Designing a minibinder for a bacterial glycosylhydrolase

The target is a bacterial family 1 glycosylhydrolase.

Target sequence: SDFIKKILNRFLEGLHMLKARYGDIKMYVTENGLGDQDPIIDGEIVDVPRIKFIEAHLKVMKRAIEEGINLKGYYAWSVIDLLSWLNGYKKQYGFIFVDHNDNLKRKKKLSFHWYKRVIETRGEEL

Starting binder sequence: DRLRPILVRVFVENDRVTALTLWETIELDRDGNPVRVVELEIYLRDRSDGRELEPVNRIRIVLSRS

Here is the predicted structure of the unmutated complex.
């Protein structure tokens, strides 16, 4: 937790540095997410670390807005798992798993359902 | 376009070293208009050998006056 807290503090400090450099400019976070290995347990993909990672960044953004940073949007990276030509699927970023061993069938992860609710509630339950 | 470094700041806290780097570039939006993009990269961990580490967090931010 100390490790994660330092990472989040650096994000907040970075946003303030951008405000200091560019003034009251609109900011959109367009790519941010957690690359991880998402194991399947009892037929489900319960990617709690990705949920916590994104949630923590959204909470930092809420604090930054309260502190005067002109943040206008957050776009998570990524919707589906990406194929990396260098690493295959060693790091999965997606809310949706793609099964390359079963005709590219798709499976929603827990993070998909969590993030959908975040969008539907406009972040009010964070 | 090439990323241009804006800032590198190093923090030393409780035997840990973290770094925050800000990189800037100009990209084109869907209409071909220039927009400013910044990448925040966060590095964690001090190495006695001095090797540069991969960032532990990367956040892409688009800046807009409109």
């Amino acid at each position: 937790s100390d490790f994660i807290k330092k990472i989040l503090n650096r994000f907040l400090e970075g946003l303030h540095m951008l405000k200091a450099r560019y003034g009251d400019i609109k900011m959109y976070v367009t790519e941010n997410g957690l690359g991880d290995q998402d194991p399947i347990i009892d037929g489900e993909i319960v990617d709690v670390p990705r949920i916590k990672f994104i949630e923590a960044h959204l909470k930092v953004m809420k604090r930054a807005i309260e502190e005067g940073i002109n943040l206008k949007g957050y776009y998570a990276w990524s919707v589906i798992d990406l194929l990396s030509w260098l690493n295959g699927y060693k790091k999965q970023y997606g809310f949706i798993f793609v099964d390359h061993n079963d005709n590219l069938k798709r499976k929603k992860k827990l993070s998909f359902h969590w993030y959908k609710r975040v969008i539907e509630t406009r972040g009010e339950e964070l | 376009d090439r990323l241009r470094p804006i800032l590198v700041r190093v923090f030393v806290e409780n035997d840990r070293v973290t770094a925050l780097t800000l990189w800037e570039t100009i990209e084109l939006d869907r209409d071909g208009n220039p927009v400013r993009v910044v990448e925040l990269e966060i590095y964690l961990r001090d190495r006695s050998d001095g090797r540069e580490l991969e960032p532990v967090n990367r956040i892409r931010i688009v800046l807009s006056r409109s």

All structures and outcomes here are computed predictions about the interface, not measurements.

Is binding predicted to survive the binder mutations Phe11 to Tyr, Leu44 to Val and Asn57 to Ala? Yes, about intact, though the starting design stays. On the binder's first strand, Tyr11 keeps the packing against the target's Arg10 and Glu13, and adds a hydrogen bond to that glutamate. Val44 still meets target Phe3, while Ala57 gives up hydrogen bonds to target Asn32 and His57. Gains and losses may cancel.

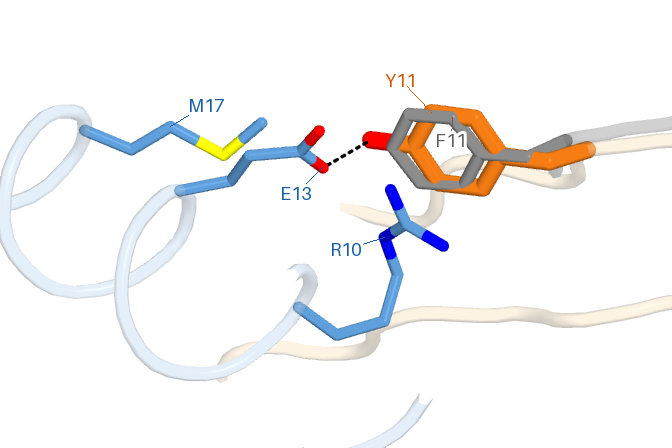
Phe11 to Tyr near target Arg10, Glu13 and Met17, with the old side chain gray, the new one orange and target residues blue. Each close-up shows one of several predicted models, with close polar atoms joined by dashes; the text goes by what most predictions agree on, which may be fewer bonds.

How does a variant with Ile6 to Thr, Arg58 to Tyr and Leu63 to Phe fare in the model? It fares far worse than the starting design, with no reliable placement on the target. Ile6 had rested against target Arg21, and Arg58 had made a backbone hydrogen bond to target Asn32. Leu63, on the fourth strand, had nestled among the target's Tyr22, Ile25 and Met27, where a rigid ring may not fit.

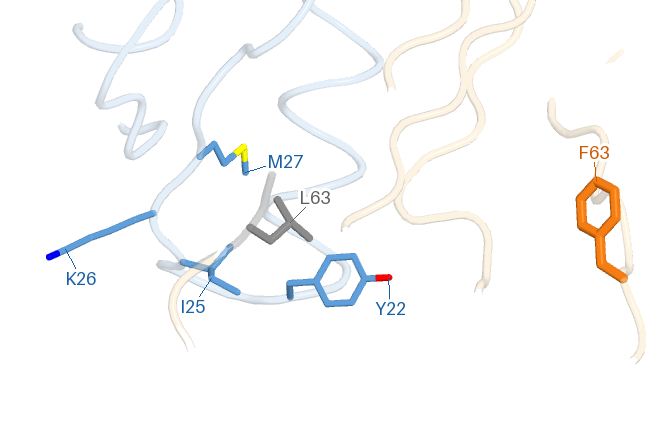
Leu63 to Phe, overlaid on the earlier pose, near target Tyr22, Ile25 and Met27.

Are Leu7 to Lys, Glu13 to Asp and Leu40 to Trp a predicted improvement? No, they are a large step backward, leaving the binding mode uncertain. Lysine puts a charge where Leu7 touched target Met17, and aspartate shortens a loop residue that paired with target Lys6 and Arg10. Leu40 lay against the target's helix at Phe11 and Gly14, so tryptophan could crowd that close approach.

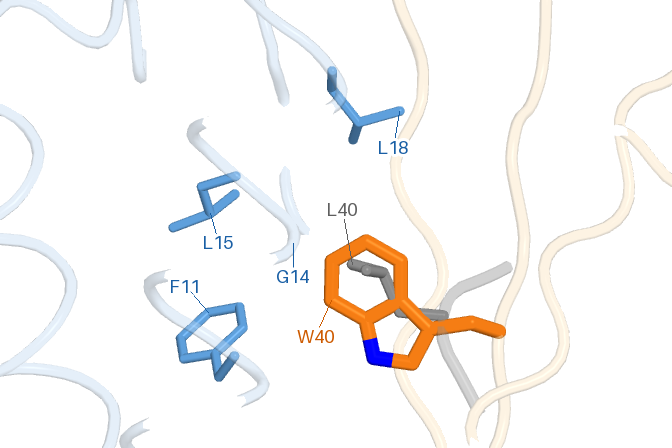
Leu40 to Trp near target Phe11, Gly14, Leu15 and Leu18.

What is the computed consequence of Glu24 to Arg, Arg58 to Lys and Ile61 to Leu? Greatly reduced binding, without a dependable complex. Glu24 had formed a salt bridge with target Arg21, which another arginine could repel. Ile61 had packed against target Met27 and Val29, and leucine changes its shape and lacks the beta branching that suits strands. No single cause can be isolated.

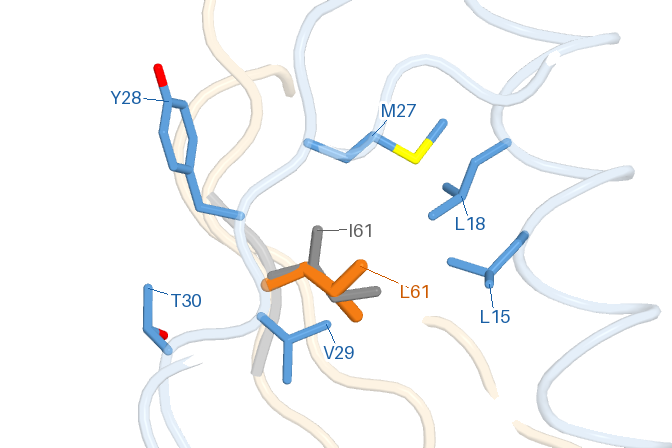
Ile61 to Leu near target Leu18, Met27 and Val29.

Do Glu24 to His, Asn57 to Asp and Arg60 to Lys gain or lose predicted affinity? Neither; it is about unchanged, and the starting design remains. His24 loses the salt bridge to target Arg21 and only grazes target Tyr22, while Asp57 preserves the asparagine's contacts. Lys60 keeps the backbone pairing with target Thr30 and Glu31, trading a side-chain hydrogen bond to the former for a salt bridge to the latter.

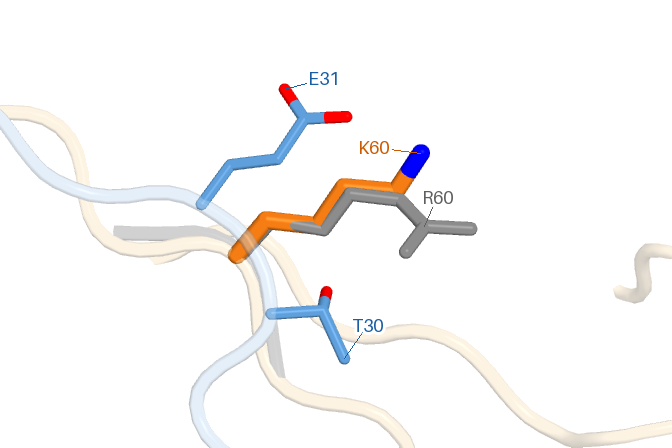
Arg60 to Lys beside target Thr30 and Glu31.

Is the binder expected to bind better with Arg16 to Met, Arg36 to His and Ile59 to Arg? No, far worse, and its position becomes uncertain. Arg16 had scarcely reached the target, and Arg36 had leaned on target Tyr22. Ile59 had packed against the target's Phe11, Val29 and Asn32, a largely nonpolar spot where burying a charge is probably costly.

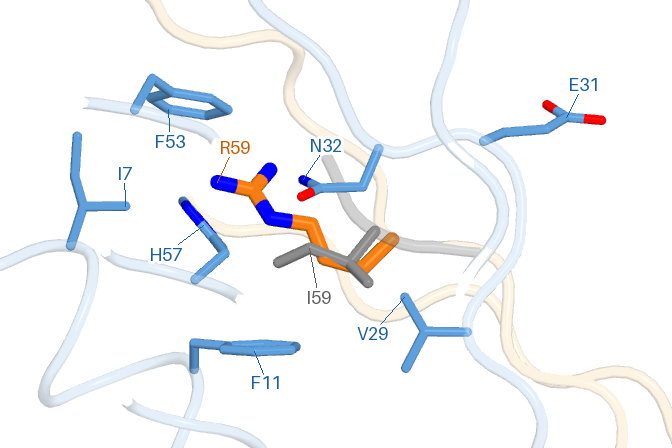
Ile59 to Arg near target Phe11, Val29 and Asn32.

Does modelled binding survive Phe11 to Lys, Glu13 to Gln and Ser64 to Leu? Yes, roughly intact, so the starting design holds. Lys11 forms a salt bridge with target Glu13 but sits near the positive target Arg10. Gln13 loses the loop's salt bridges. Leu64 retains the backbone pairing with target Lys26 and adds packing on target Tyr28, which may compensate.

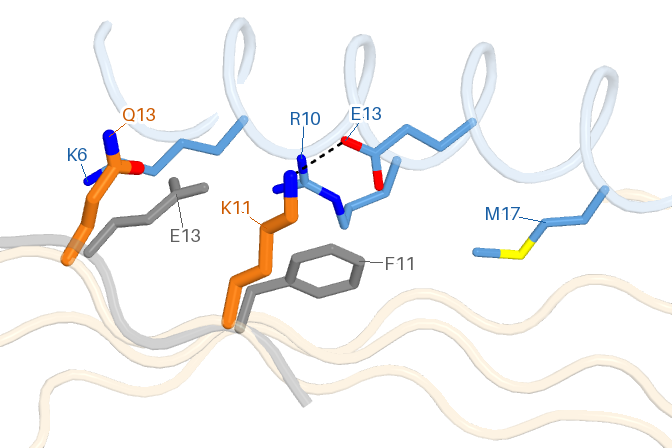
Phe11 to Lys and Glu13 to Gln near target Lys6, Arg10 and Glu13.

How do Val38 to Ile, Ile59 to Arg and Arg60 to Thr fare in the prediction? They fare far worse, yielding no trustworthy arrangement. Isoleucine adds bulk where Val38 met target Leu18, and threonine shortens the side chain that reached target Thr30 and Glu31. Arg59 has now appeared in two large setbacks with different companions, strengthening the suspicion against it.

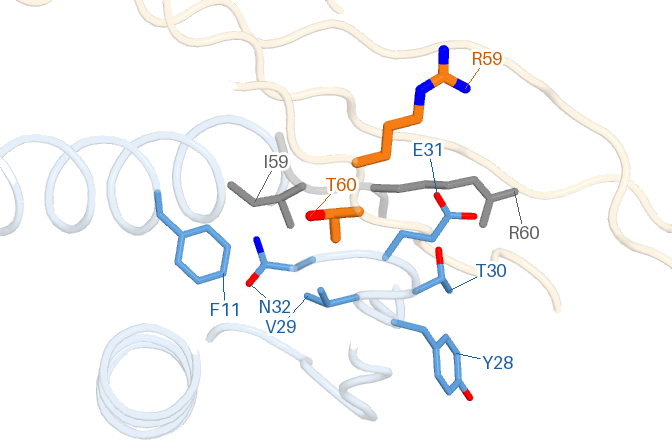
Arg60 to Thr and Ile59 to Arg, overlaid on the earlier pose, near target Phe11, Val29, Thr30 and Glu31.

Do Glu24 to Leu, Ile42 to Thr and Ile61 to Tyr improve predicted binding? No, they are a major step backward, with no convincing docked structure. Leucine cannot make Glu24's polar contacts. Threonine offers less nonpolar surface where Ile42, on the third strand, covered target Ile7, Arg10 and Phe11. Tyrosine may be too large beside target Met27 and Val29.

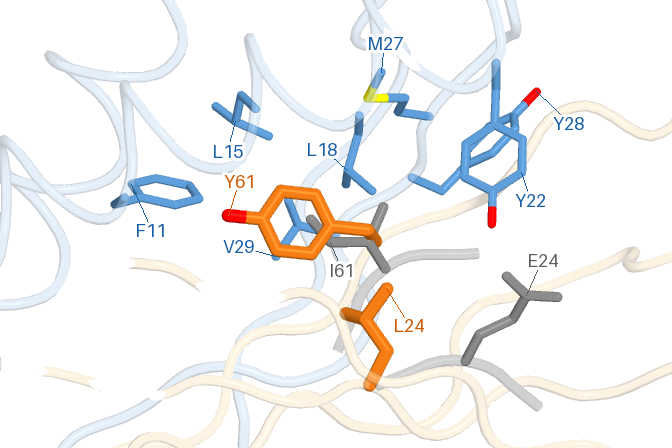
Ile61 to Tyr and Glu24 to Leu, overlaid on the earlier pose, near target Leu18, Tyr22, Met27 and Val29.

What follows in the model from Asn14 to Tyr, Ile42 to Trp and Leu63 to Ser? Sharply reduced binding, and the placement is again unreliable. Asn14, in a loop, had only brushed target Lys6. Tryptophan may overfill the space at binder position 42, while serine probably leaves the patch around target Ile25 and Met27 uncovered.

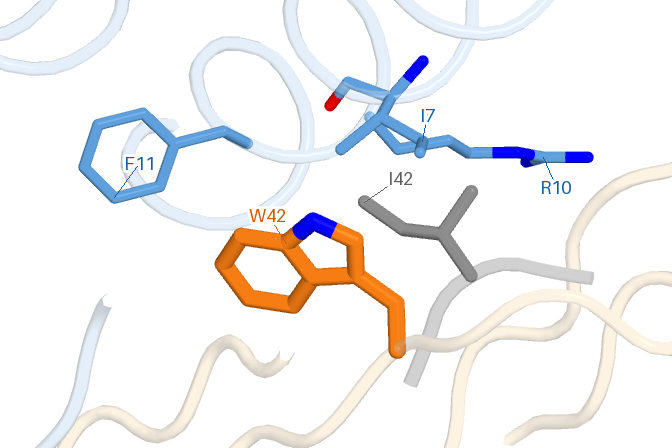
Ile42 to Trp near target Ile7, Arg10 and Phe11.

Is affinity predicted to rise or fall with Phe11 to Tyr, Glu13 to Arg and Glu24 to Gln? Neither; it stays about level, and nothing is carried forward. Tyr11 again hydrogen-bonds to target Glu13. The binder's Arg13 makes no lasting contact, and Gln24 keeps the hydrogen bond to target Tyr22 but loses the salt bridge. Those starting charge pairs therefore look dispensable.

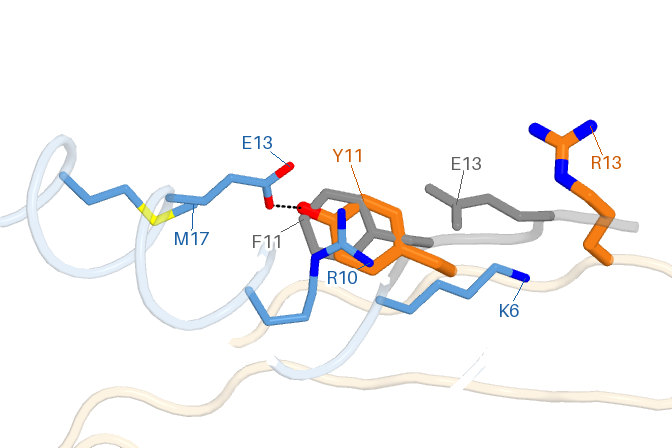
Phe11 to Tyr and Glu13 to Arg near target Lys6, Arg10 and Glu13.

Is computed binding better with Glu13 to Leu, Glu24 to Lys and Ile61 to Met? No, worse. Leu13 trades salt bridges for packing on target Phe3, and Lys24 loses steady contact. Met61 reaches further, adding target Leu15 and Tyr28, yet elsewhere binder Arg9 comes close to the like-charged target Arg10, which loses its hydrogen bond from binder Thr18. Touching more residues need not mean fitting better.

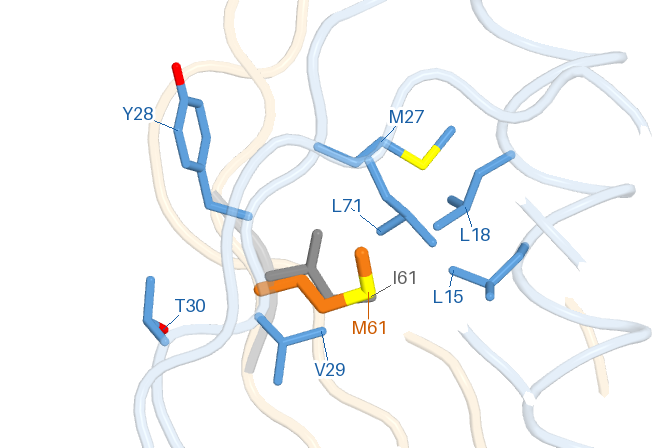
Ile61 to Met near target Leu15, Met27, Tyr28 and Val29.

Is binding expected to withstand Phe11 to Gln, Leu22 to Arg and Ile42 to Glu? No, it weakens greatly, and the model finds no settled complex. Binder position 11 has accepted polar side chains before. Suspicion falls more on the new charges, which replace Leu22's packing on target Met17 and Ile42's on target Ile7 and Phe11.

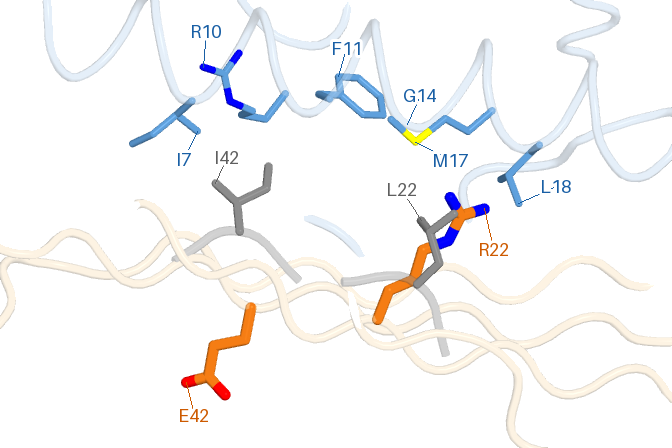
Ile42 to Glu and Leu22 to Arg, overlaid on the earlier pose, near target Ile7, Phe11 and Met17.

How do Thr18 to Ile, Asn57 to Glu and Arg65 to Asp fare in the model? They fare better, and all are carried forward as the best design so far. On the second strand, Ile18 replaces a hydrogen bond to target Arg10 with packing against it. Glu57 keeps the hydrogen bond to target His57 but loses the one to target Asn32, and Asp65 hardly reaches target Ile25. Binder Arg9 gains a salt bridge to target Glu13, while binder Leu20 and Leu22 add packing on the same helix. A snugger fit there may explain the gain.

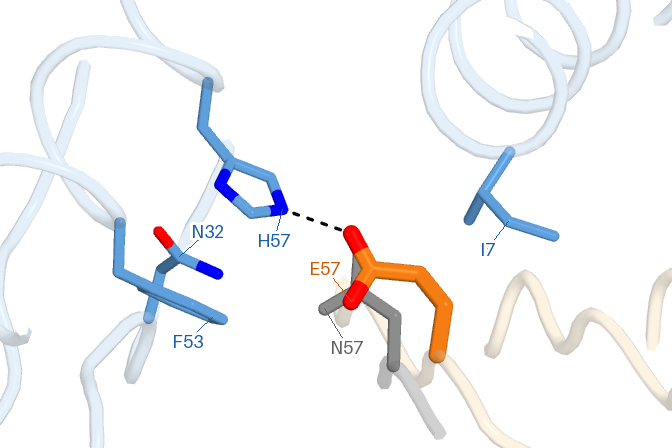
Asn57 to Glu near target Ile7, Asn32, Phe53 and His57.

Are Leu22 to Met, Arg36 to His and Leu63 to Ile a predicted improvement on the best design so far? No, they are a step backward and are dropped. Met22 still touches target Met17 and Leu18, His36 still meets target Tyr22, and Ile63 keeps the leucine's partners, so these contacts do not explain the decline. Elsewhere, binder Leu40 loses target Phe11 and binder Arg60 loses a salt bridge to target Glu31, which may contribute.

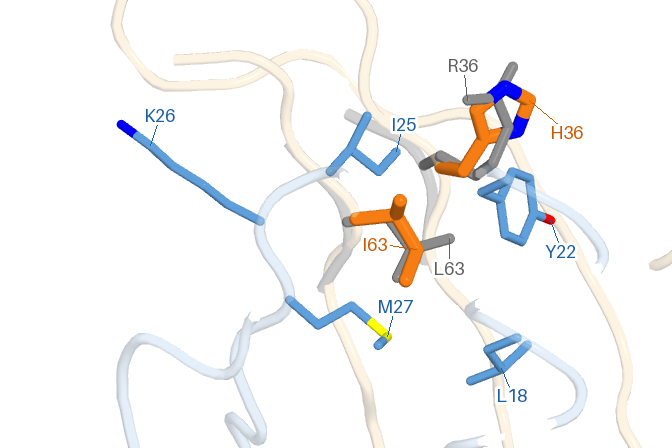
Leu63 to Ile and Arg36 to His near target Tyr22, Ile25 and Met27.

What is the predicted consequence of Glu13 to Asp, Leu44 to Ala and Glu54 to Gln? Enhanced binding over the best design so far, and all are kept. Asp13 retains the salt bridge to target Lys6 but not to target Arg10. Ala44 still touches target Phe3, and binder position 54 has no steady contact before or after. Binder Val56 regains packing on target Ile7 as binder Glu57 loses it. These shifts do not clearly explain the gain, but Asp13's presence suggests that it was not the main problem in the earlier round with Lys7 and Trp40.

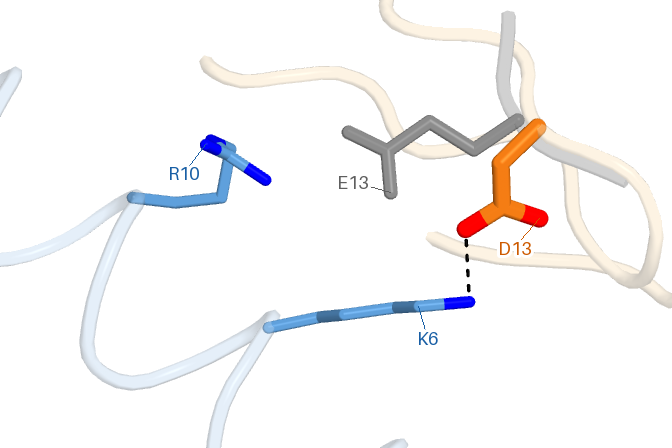
Glu13 to Asp near target Lys6 and Arg10.

The best design overall, predicted to bind far better than the start, is: DRLRPILVRVFVDNDRVIALTLWETIELDRDGNPVRVVELEIYARDRSDGRELQPVERIRIVLSDS

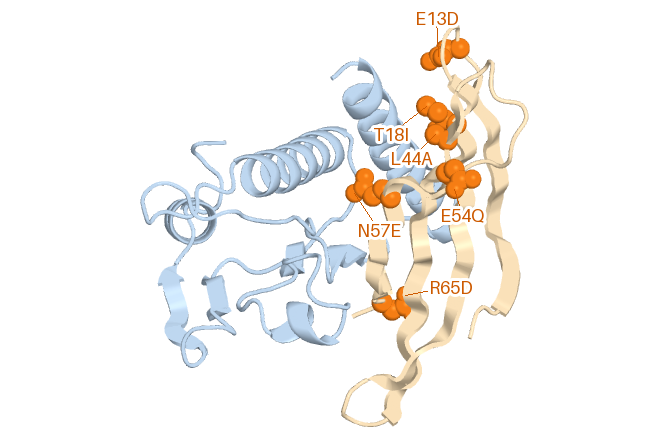
The final complex, with the target pale blue, the binder pale orange and side chains that differ from the start as orange spheres.

What does this target want from a binder? The predictions favor a sheet whose edge strand pairs, through the backbone at binder positions 60, 62 and 64, with the target's Thr30, Tyr28 and Lys26. They also favor medium-sized aliphatic side chains facing the target's helix and neighboring strand: binder Leu7, Leu20, Leu22, Val38, Leu40, Ile42, Ile59, Ile61 and Leu63. Every variant that changed one of these scored worse, so charges and large rings seem best avoided there, and even subtle swaps deserve caution. Mutations always came in groups, so individual blame remains an inference.

The rim is more forgiving in the predictions. Binder positions 11, 13, 44 and 57 accept varied side chains, while position 24 tolerates histidine or glutamine but appears only in weaker variants when lysine, arginine or leucine. The favored combination has Ile18 against target Arg10, Asp13 paired with target Lys6, a small Ala44 beside target Phe3, and Glu57 hydrogen-bonded to target His57.